# Editing an antibody Fv against a bacterial cold-shock protein

The target was a bacterial cold-shock protein, one of a family of small β-barrels that bind single-stranded nucleic acids.

Target sequence: MSKGTVKWFNNQKGYGFICDEEGNDLFVHYSGIVSEMEYKTLKEGAEVEYEVSEGDKGPQAVNVKAV

Starting Fv: VH: EVKLEESGGGLVQPGGSMKLSCVASGFTFRSSIINWVRQSPEKGLEWVAEILVSSLGSGTHYAESVKGRFTISRDDSKSSVYLQMNNLRPEDTGIYYCTRLKDGYIDYWGQGTLVTVSA VL: DIVLTQSPASLAVSLGQRATISCRASESVYDNERDWLNWFQQKPGQPPKLLIYSGSNLASGVPARFSGSGSGTDFSLNIHPMEEDDIAMYFCQQDVGLEDTFGGGTKLEIK

Modelled complex:
């Protein structure tokens, strides 16, 4: 599990970015958010834990949850 | 020191094709969302297309007026975004800007490249 | 699409006075504790330049005489005191959804 901070998230677009501990931006899609609420969202500035999913096209955050 | 430099514009006949390029420097390109926005006297500023980061689940989005005719693409190794424009119409005439989305808003516009679609 | 209506279309202001430009959205641009409304300045022959982001935040390098206010559907751009360097077109823009839209612009001149 990696740690980072939510830079921004737009609920209507369904995506946003996390800043990792090294200051790099990491893309997050709403489907990668773990939440008990019906709407999956992230608050700007929130601390999160997440996993990096790597593919042919580069990394994104998955299993993202607020801590 | 952020730079976005568009090129490839010019005069083209209706029904023709044209490919625009945007070369970026001064920031981490592969983690940036890039848009094309055009400007004409008749319609003002119009968003055209968006390309997300290259990760799985990223994608492209198009204005309804260009869907099926325009294709946005990126090459992170060249820090470049492209706009392939097919079946061009006079209504596509305008200055085309490459823009960077940072922190959820457009924070930088390139110089623009003029596209004129006229017989 | 969310329609942004700017007023006035053209405004002339004496040097040192206050210029106020309005932007009204056809529906709310609020999402996730942020107003997704921005202001841009465009001088002749140049691309637009960011002035204000997220309703009221001053972009880096922009003089403090620029300010933004409002929320939801009603927003304003203020310039005080007016300077010659501020002669330009001004646009509001929303990016709350997948399809961005822009206001029609306001031409700002010296009276």
């Amino acid at each position: 599990m990696s740690k980072g901070t939510v830079k921004w998230f737009n609920n209507q677009k369904g995506y946003g970015f996390i800043c990792d501990e090294e200051g790099n931006d990491l893309f997050v899609h709403y489907s990668g958010i773990v939440s008990e609420m019906e709407y999956k969202t992230l608050k700007e500035g929130a601390e999160v834990e997440y996993e990096v999913s790597e593919g042919d096209k580069g990394p994104q955050a998955v299993n993202v949850k607020a801590v | 020191e952020v730079k976005l430099e568009e090129s490839g514009g010019g005069l083209v006949q209706p029904g023709g094709s044209m490919k625009l390029s945007c070369v970026a420097s001064g920031f981490t390109f592969r983690s940036s969302i890039i848009n094309w926005v055009r400007q004409s006297p008749e319609k003002g500023l119009e968003w055209v297309a968006e390309i997300l980061v290259s990760s799985l689940g990223s994608g492209t989005h198009y204005a309804e007026s260009v869907k099926g005719r325009f294709t946005i693409s990126r090459d992170d190794s060249k820090s470049s975004v492209y706009l392939q424009m097919n079946n061009l119409r006079p209504e596509d005439t305008g200055i085309y800007y490459c823009t960077r989305l940072k922190d959820g808003y457009i924070d930088y516009w390139g110089q623009g490249t003029l596209v004129t679609v006229s017989a | 699409d969310i329609v942004l209506t700017q007023s006035p279309a053209s405004l002339a202001v004496s040097l040192g006075q206050r210029a106020t430009i309005s932007c009204r959205a056809s529906e709310s641009v609020y999402d996730n504790e942020r107003d997704w409304l921005n202001w841009f300045q465009q001088k002749p022959g140049q691309p637009p330049k960011l002035l204000i982001y997220s309703g009221s935040n001053l972009a880096s390098g922009v003089p403090a005489r620029f300010s933004g206010s409002g929320s939801g559907t009603d927003f304003s751009l203020n310039i005080h005191p007016m300077e010659e360097d501020d002669i330009a077109m001004y646009f509001c823009q929303q990016d709350v959804g997948l399809e961005d839209t822009f206001g029609g612009g306001t031409k700002l001149e010296i009276k």

The site centered on exposed aromatic side chains in the target's strands: W8, F9, Y15, F17 and F27. Around them lay a polar rim that included K7, the N10 to K13 stretch, the L42 to E44 loop and the K57 to Q60 segment.

In the starting design, the heavy-chain CDRs covered target Y15, F17 and F27 and reached K7, W8 and the K57 segment. The light-chain CDRs met the target from W8 to K13 and at the E44 loop. Numbering is sequential along each chain and follows no antibody scheme.

All structures here were computed, and the outcomes are predictions from those models, not measurements. Each trial was compared with the parent, meaning the best design up to that point.

## Trial 1: D to N at light-chain position 95

Changing D to N at light-chain position 95 gave a predicted gain. The aspartate, in CDR-L3, had only grazed target N10 and K13, whereas the asparagine hydrogen-bonded to N10 through its backbone. Nearby, light-chain D31 gained a hydrogen bond to target N11, while light-chain N32 stopped resting against that residue.

Asparagine is about the size of aspartate but uncharged. Because the new bond came from the backbone, the benefit may have been indirect, with a neutral side chain letting the loop settle better. The edit was carried forward.

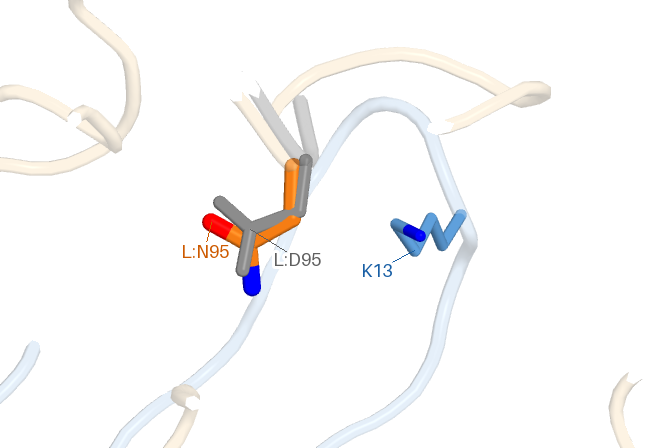
D to N at light-chain position 95, with the old side chain in gray, the new one in orange and target K13 in blue. Here and below, any dashes link polar atoms that lie close in one sampled model; the description keeps to bonds found in a majority of the models.

## Trial 2: V to T at heavy-chain position 53, D to S at light-chain position 100

With V to T at heavy-chain position 53 and D to S at light-chain position 100, the design ranked lower. In CDR-H2, threonine lay against target F27 as valine had. In CDR-L3, however, the aspartate's salt bridge to target K13 disappeared, and serine found no lasting partner. The hydrogen bonds gained in trial 1 also went.

New contacts from heavy-chain L56 to target F27 and H29 did not compensate. The missing charge pair seemed the likelier cause, although this trial could not separate the edits. Neither was kept.

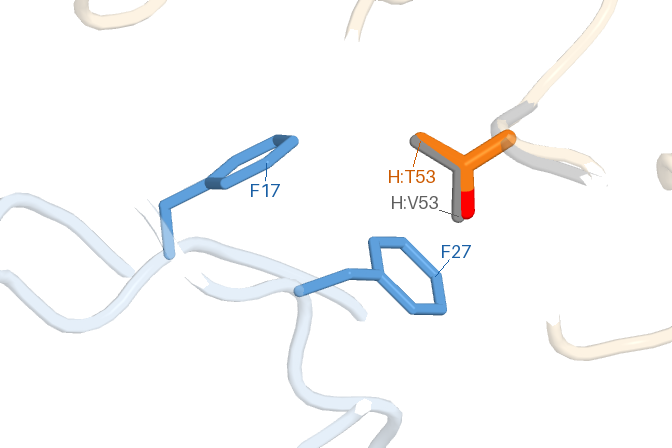
V to T at heavy-chain position 53, beside target F17 and F27.

## Trial 3: N to L at light-chain position 32

Predicted binding was weaker after N to L at light-chain position 32. This CDR-L1 asparagine had hydrogen-bonded to the target backbone at F9 and L42. Leucine simply leaned on target F9 and N11, and neighboring light-chain D31 lost part of its contact with N11.

Exposed backbone groups need polar partners, and a hydrocarbon side chain can cover them without satisfying them. That probably explained the loss, and the parent stayed.

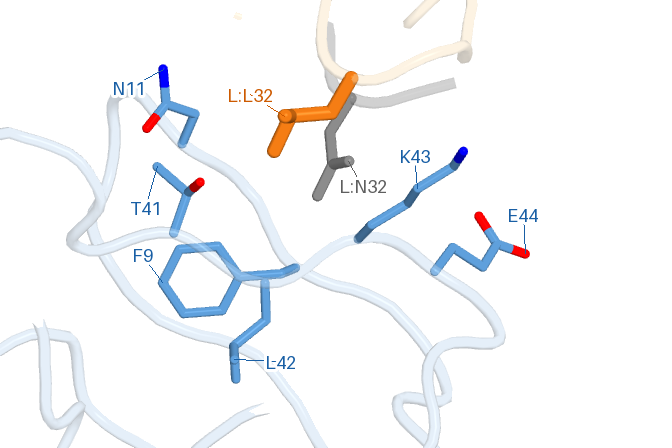
N to L at light-chain position 32, among target F9, N11 and T41 to E44.

## Trial 4: D to P at light-chain position 100

On its own, D to P at light-chain position 100 was predicted to be damaging. Proline gave up the salt bridge to target K13 and made no consistent contact in its place. The surroundings shifted too: the backbone hydrogen bond of light-chain N95 moved from target N10 to K13, and light-chain W36 came away from target F9.

Proline may have distorted the loop, but the simplest reading of both the serine and proline variants was that target K13 favored an acidic partner. The edit was dropped.

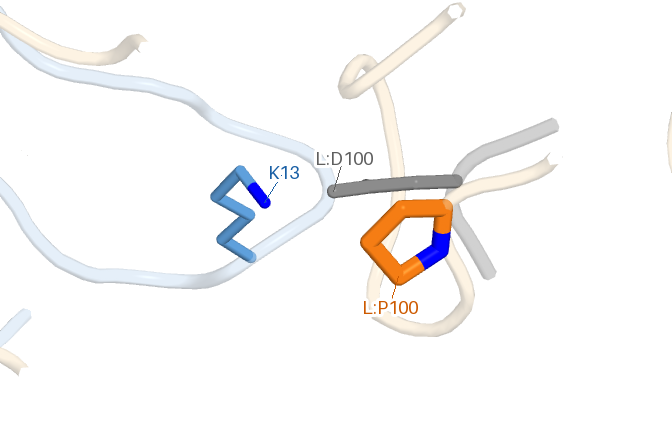
D to P at light-chain position 100, with target K13.

## Trial 5: G to P at heavy-chain position 57

The design with G to P at heavy-chain position 57 ranked higher. Glycine had only brushed target H29 and Q60, and proline had no persistent target contact, so the gains appeared among its CDR-H2 neighbors. Heavy-chain S55 traded packing against target Q60 for hydrogen bonds to Q60 and the backbone of P59, and heavy-chain L56 settled onto target F27.

Glycine allows many backbone conformations and proline few, so the edit plausibly held the loop in a shape suited to the target. This design became the parent.

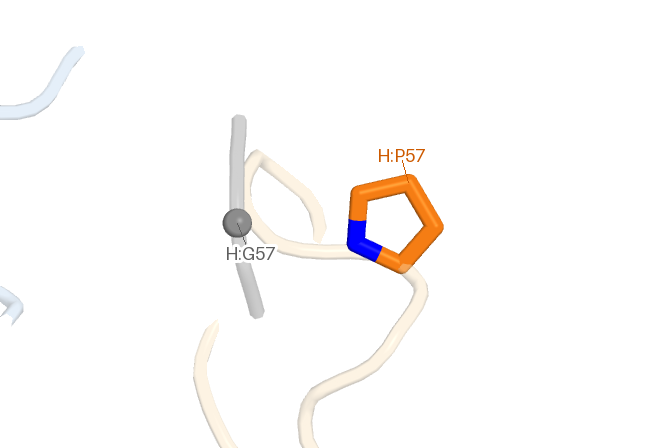
G to P at heavy-chain position 57, with the old binder laid onto the new pose and no target residue near enough to draw.

## Trial 6: G to P at heavy-chain position 104, W to R at light-chain position 36

Combining G to P at heavy-chain position 104 with W to R at light-chain position 36 lowered predicted affinity. The CDR-H3 proline made fuller contact with target W8 than glycine had. In CDR-L1, tryptophan had spanned target W8, F9 and N10. Arginine kept the N10 contact, hydrogen-bonded to the F9 backbone and formed a salt bridge with target E44.

Those polar links may have been a poor exchange for a broad ring against an aromatic patch, though the proline could also have strained CDR-H3. Both edits were discarded.

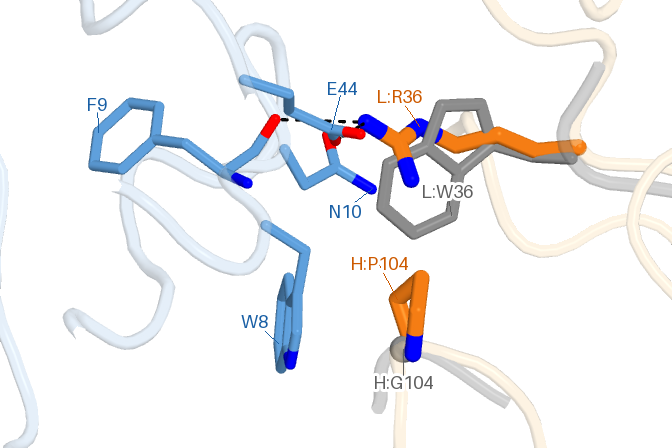
W to R at light-chain position 36 and G to P at heavy-chain position 104, with target W8, F9, N10 and E44.

## Trial 7: S to K at heavy-chain position 55, D to P at light-chain position 100

S to K at heavy-chain position 55, together with D to P at light-chain position 100, produced a predicted loss. Serine had fitted closely along target K57 to Q60, held by hydrogen bonds, whereas the much longer lysine only lay against K57. The light-chain proline again removed the salt bridge to target K13.

Since that proline had already ranked lower alone, the lysine's share was uncertain, although a bulky cation beside target K57 looked unpromising. The parent was retained.

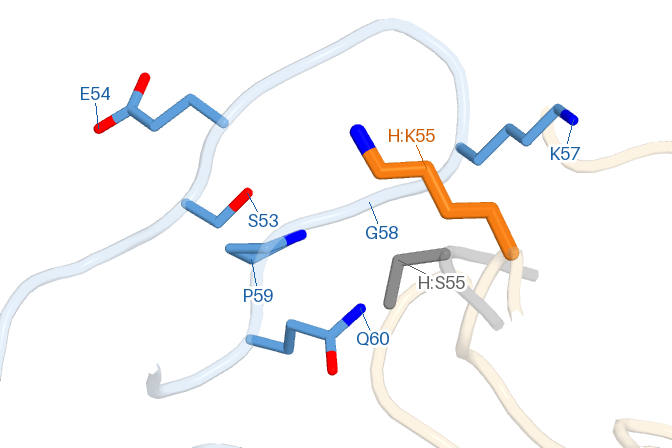
S to K at heavy-chain position 55, near target S53, E54 and K57 to Q60.

## Trial 8: R to Y at heavy-chain position 30, V to Q at light-chain position 96

R to Y at heavy-chain position 30 and V to Q at light-chain position 96 together made predicted binding stronger. In CDR-H1, arginine had scarcely reached target G58 and P59, while tyrosine rested against both. In CDR-L3, glutamine preserved valine's backbone hydrogen bond to target N10 and added contact with Q12. Light-chain N32 gained a hydrogen bond to target N11 as light-chain D31 lost its bond to that residue's backbone.

Aromatic rings often sit well against glycine and proline, and glutamine suits a polar loop, so either edit could have helped. Both were carried forward.

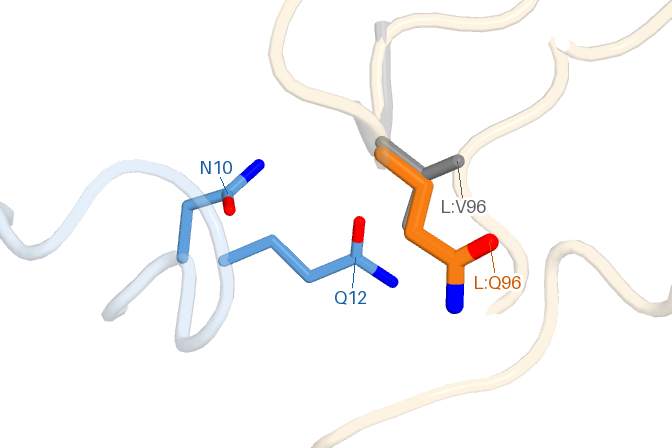
V to Q at light-chain position 96, with target N10 and Q12.

## Trial 9: L to K at heavy-chain position 101, N to L at light-chain position 32

Pairing L to K at heavy-chain position 101 with N to L at light-chain position 32 caused a large predicted loss. The CDR-H3 leucine had made hydrophobic contact with target W8. Lysine instead hydrogen-bonded to target Y15 and brought its positive charge close to target K13. On the light-chain side, leucine forfeited the asparagine's hydrogen bonds to target N11 and to the backbone of F9, L42 and E44.

The drop exceeded that of the light-chain edit alone in trial 3, suggesting that lysine added harm, although the parents differed. Neither edit survived.

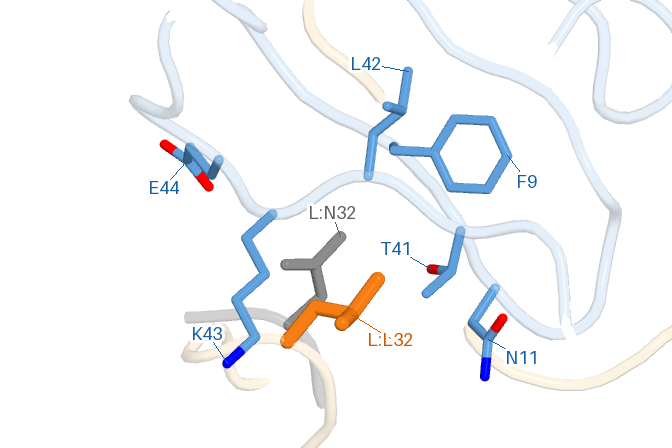
N to L at light-chain position 32, shown with target F9, N11 and T41 to E44.

## Trial 10: R to Y at light-chain position 34

After R to Y at light-chain position 34, the design ranked far lower. Arginine had formed a salt bridge with target E44, which tyrosine hardly reached. The disturbance spread along CDR-L1: light-chain N32 lost its hydrogen bond to target N11, and light-chain E33 lost its salt bridge to target K43 and its contact with E44.

Such a large effect from a single edit suggested that the arginine both matched the target's charge and positioned the loop. The edit was rejected.

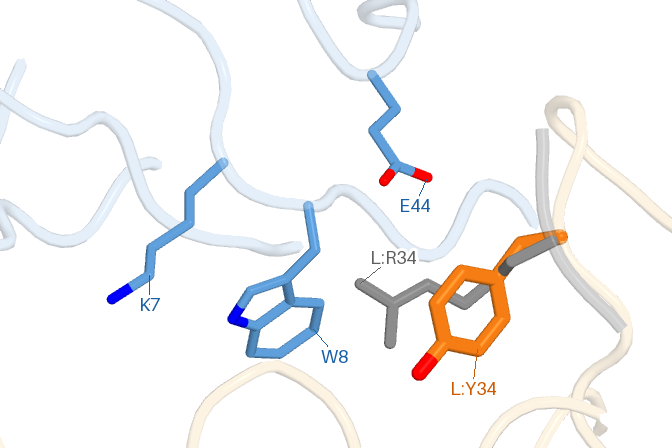
R to Y at light-chain position 34, with target K7, W8 and E44.

## Trial 11: N to Q at light-chain position 95

N to Q at light-chain position 95 left predicted affinity about the same. The asparagine's backbone had hydrogen-bonded to target N10 and K13, and glutamine kept only the N10 bond. Light-chain Q96 lost its contacts with target N10 and Q12, and light-chain W36 drew away from target W8.

The contacts did not explain why this cost so little, but the result fitted the idea that a neutral amide suited this position. The parent kept its asparagine.

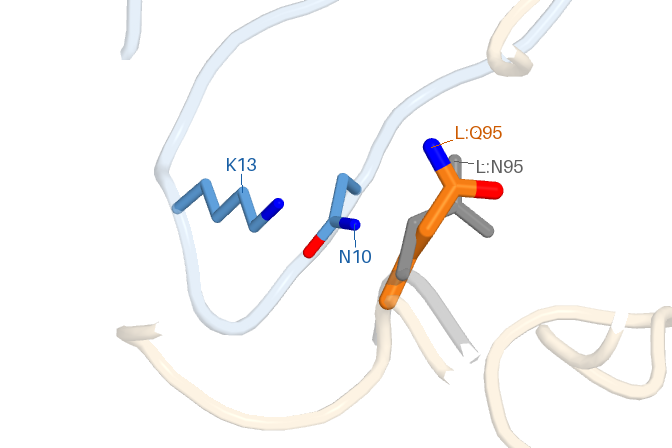
N to Q at light-chain position 95, beside target N10 and K13.

## Trial 12: L to F at heavy-chain position 56, L to I at light-chain position 98

L to F at heavy-chain position 56 plus L to I at light-chain position 98 was predicted to be tolerated, with no clear gain. Phenylalanine touched target F27 and H29, as leucine had, while light-chain position 98 stayed at the fringe of target Q12 and K13. Heavy-chain Y30 lost contact with target G58.

The larger ring reached no new target residues, which may be why it brought no evident benefit. Neither edit was adopted.

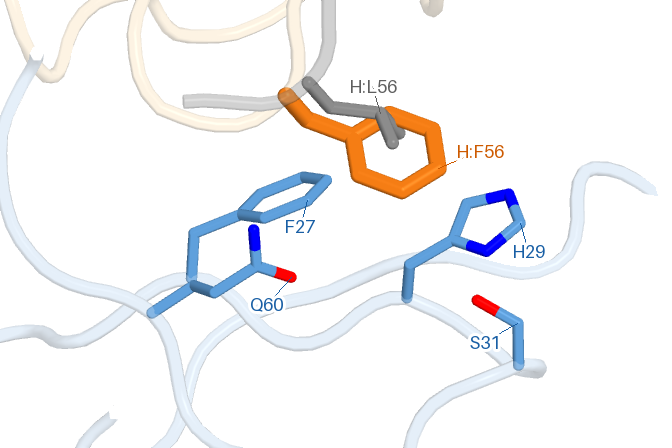
L to F at heavy-chain position 56, with target F27, H29, S31 and Q60.

## Trial 13: S to A at heavy-chain position 55

With S to A at heavy-chain position 55, the design ranked about level with the parent. Alanine lost the backbone-to-backbone hydrogen bond with target K57, but kept its backbone bond to target Q60 and nestled against that residue.

The serine hydroxyl therefore seemed dispensable, and small size may have mattered more. Serine remained in the parent.

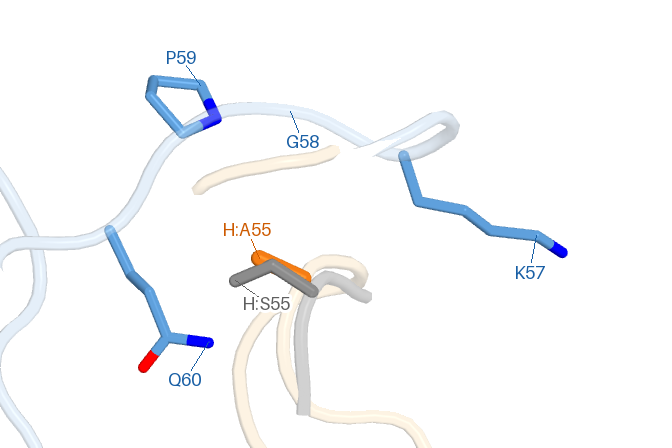
S to A at heavy-chain position 55, along target K57, G58, P59 and Q60.

## Trial 14: L to I at light-chain position 98

Tested alone, L to I at light-chain position 98 made no appreciable difference to predicted binding. Both isomers only skimmed target Q12 and K13, and no other contacts changed. Moving a branch point presumably mattered little at the edge of the interface, and the edit was not kept.

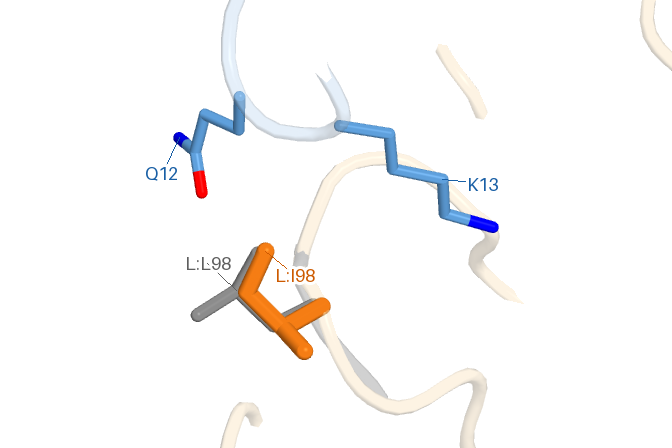
L to I at light-chain position 98, near target Q12 and K13.

## Trial 15: E to K at light-chain position 33

E to K at light-chain position 33 brought neither a clear predicted gain nor a loss. Glutamate had lain against target K43 and E44 and formed a salt bridge with K43. Lysine lost the bridge but kept the packing and hydrogen-bonded to the backbone of target E44.

With opposite charges side by side, this target loop could apparently accommodate either long, charged side chain here, so not every salt bridge was essential. The parent was unchanged.

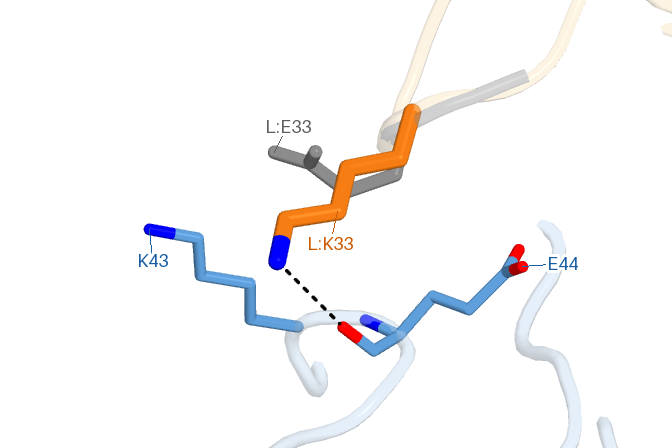
E to K at light-chain position 33, with target K43 and E44.

## The final design

The best design came from trial 8. It carried R to Y at heavy-chain position 30, G to P at heavy-chain position 57, D to N at light-chain position 95 and V to Q at light-chain position 96. It ranked far higher than the start, and its interface was predicted with confidence, though real binding remained untested.

Final sequence: VH: EVKLEESGGGLVQPGGSMKLSCVASGFTFYSSIINWVRQSPEKGLEWVAEILVSSLPSGTHYAESVKGRFTISRDDSKSSVYLQMNNLRPEDTGIYYCTRLKDGYIDYWGQGTLVTVSA VL: DIVLTQSPASLAVSLGQRATISCRASESVYDNERDWLNWFQQKPGQPPKLLIYSGSNLASGVPARFSGSGSGTDFSLNIHPMEEDDIAMYFCQQNQGLEDTFGGGTKLEIK

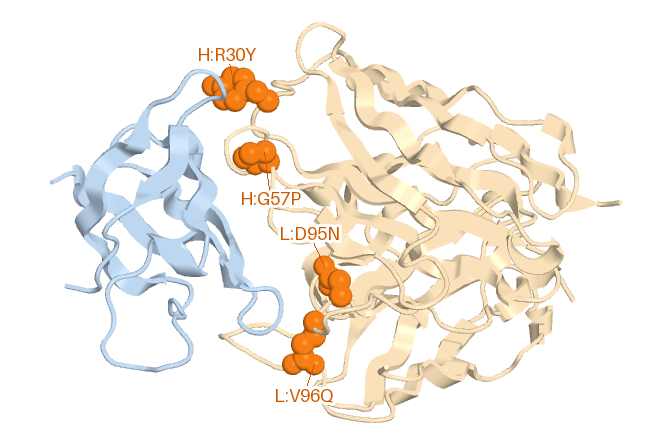
The whole final complex, with the target in pale blue, the binder in pale orange and the side chains that differ from the start as orange spheres.

## What this target wants from a binder

The predictions favored a hydrophobic center with specific polar partners around it. Heavy-chain I33, L52, V53 and L56 covered the target's Y15, F17 and F27 patch, while heavy-chain L101 and light-chain W36 met target W8. At the rim, the best-supported preferences were light-chain R34 for target E44, light-chain D100 for target K13, and the amide of light-chain N32 for exposed target backbone. Heavy-chain E50 and D103 paired with target Y15 and K7, respectively, but were never varied.

The models also favored proline at heavy-chain position 57, a neutral amide at light-chain position 95 and, as a pair, heavy-chain Y30 with light-chain Q96. They tolerated serine or alanine at heavy-chain position 55, leucine or phenylalanine at heavy-chain position 56, leucine or isoleucine at light-chain position 98, and either charge at light-chain position 33.

They argued against removing the charged partners of target K13 and E44, or putting a hydrophobic side chain at light-chain position 32. Less conclusively, since those edits came in pairs, they also disfavored positive charges in place of the hydrophobic residues around target W8.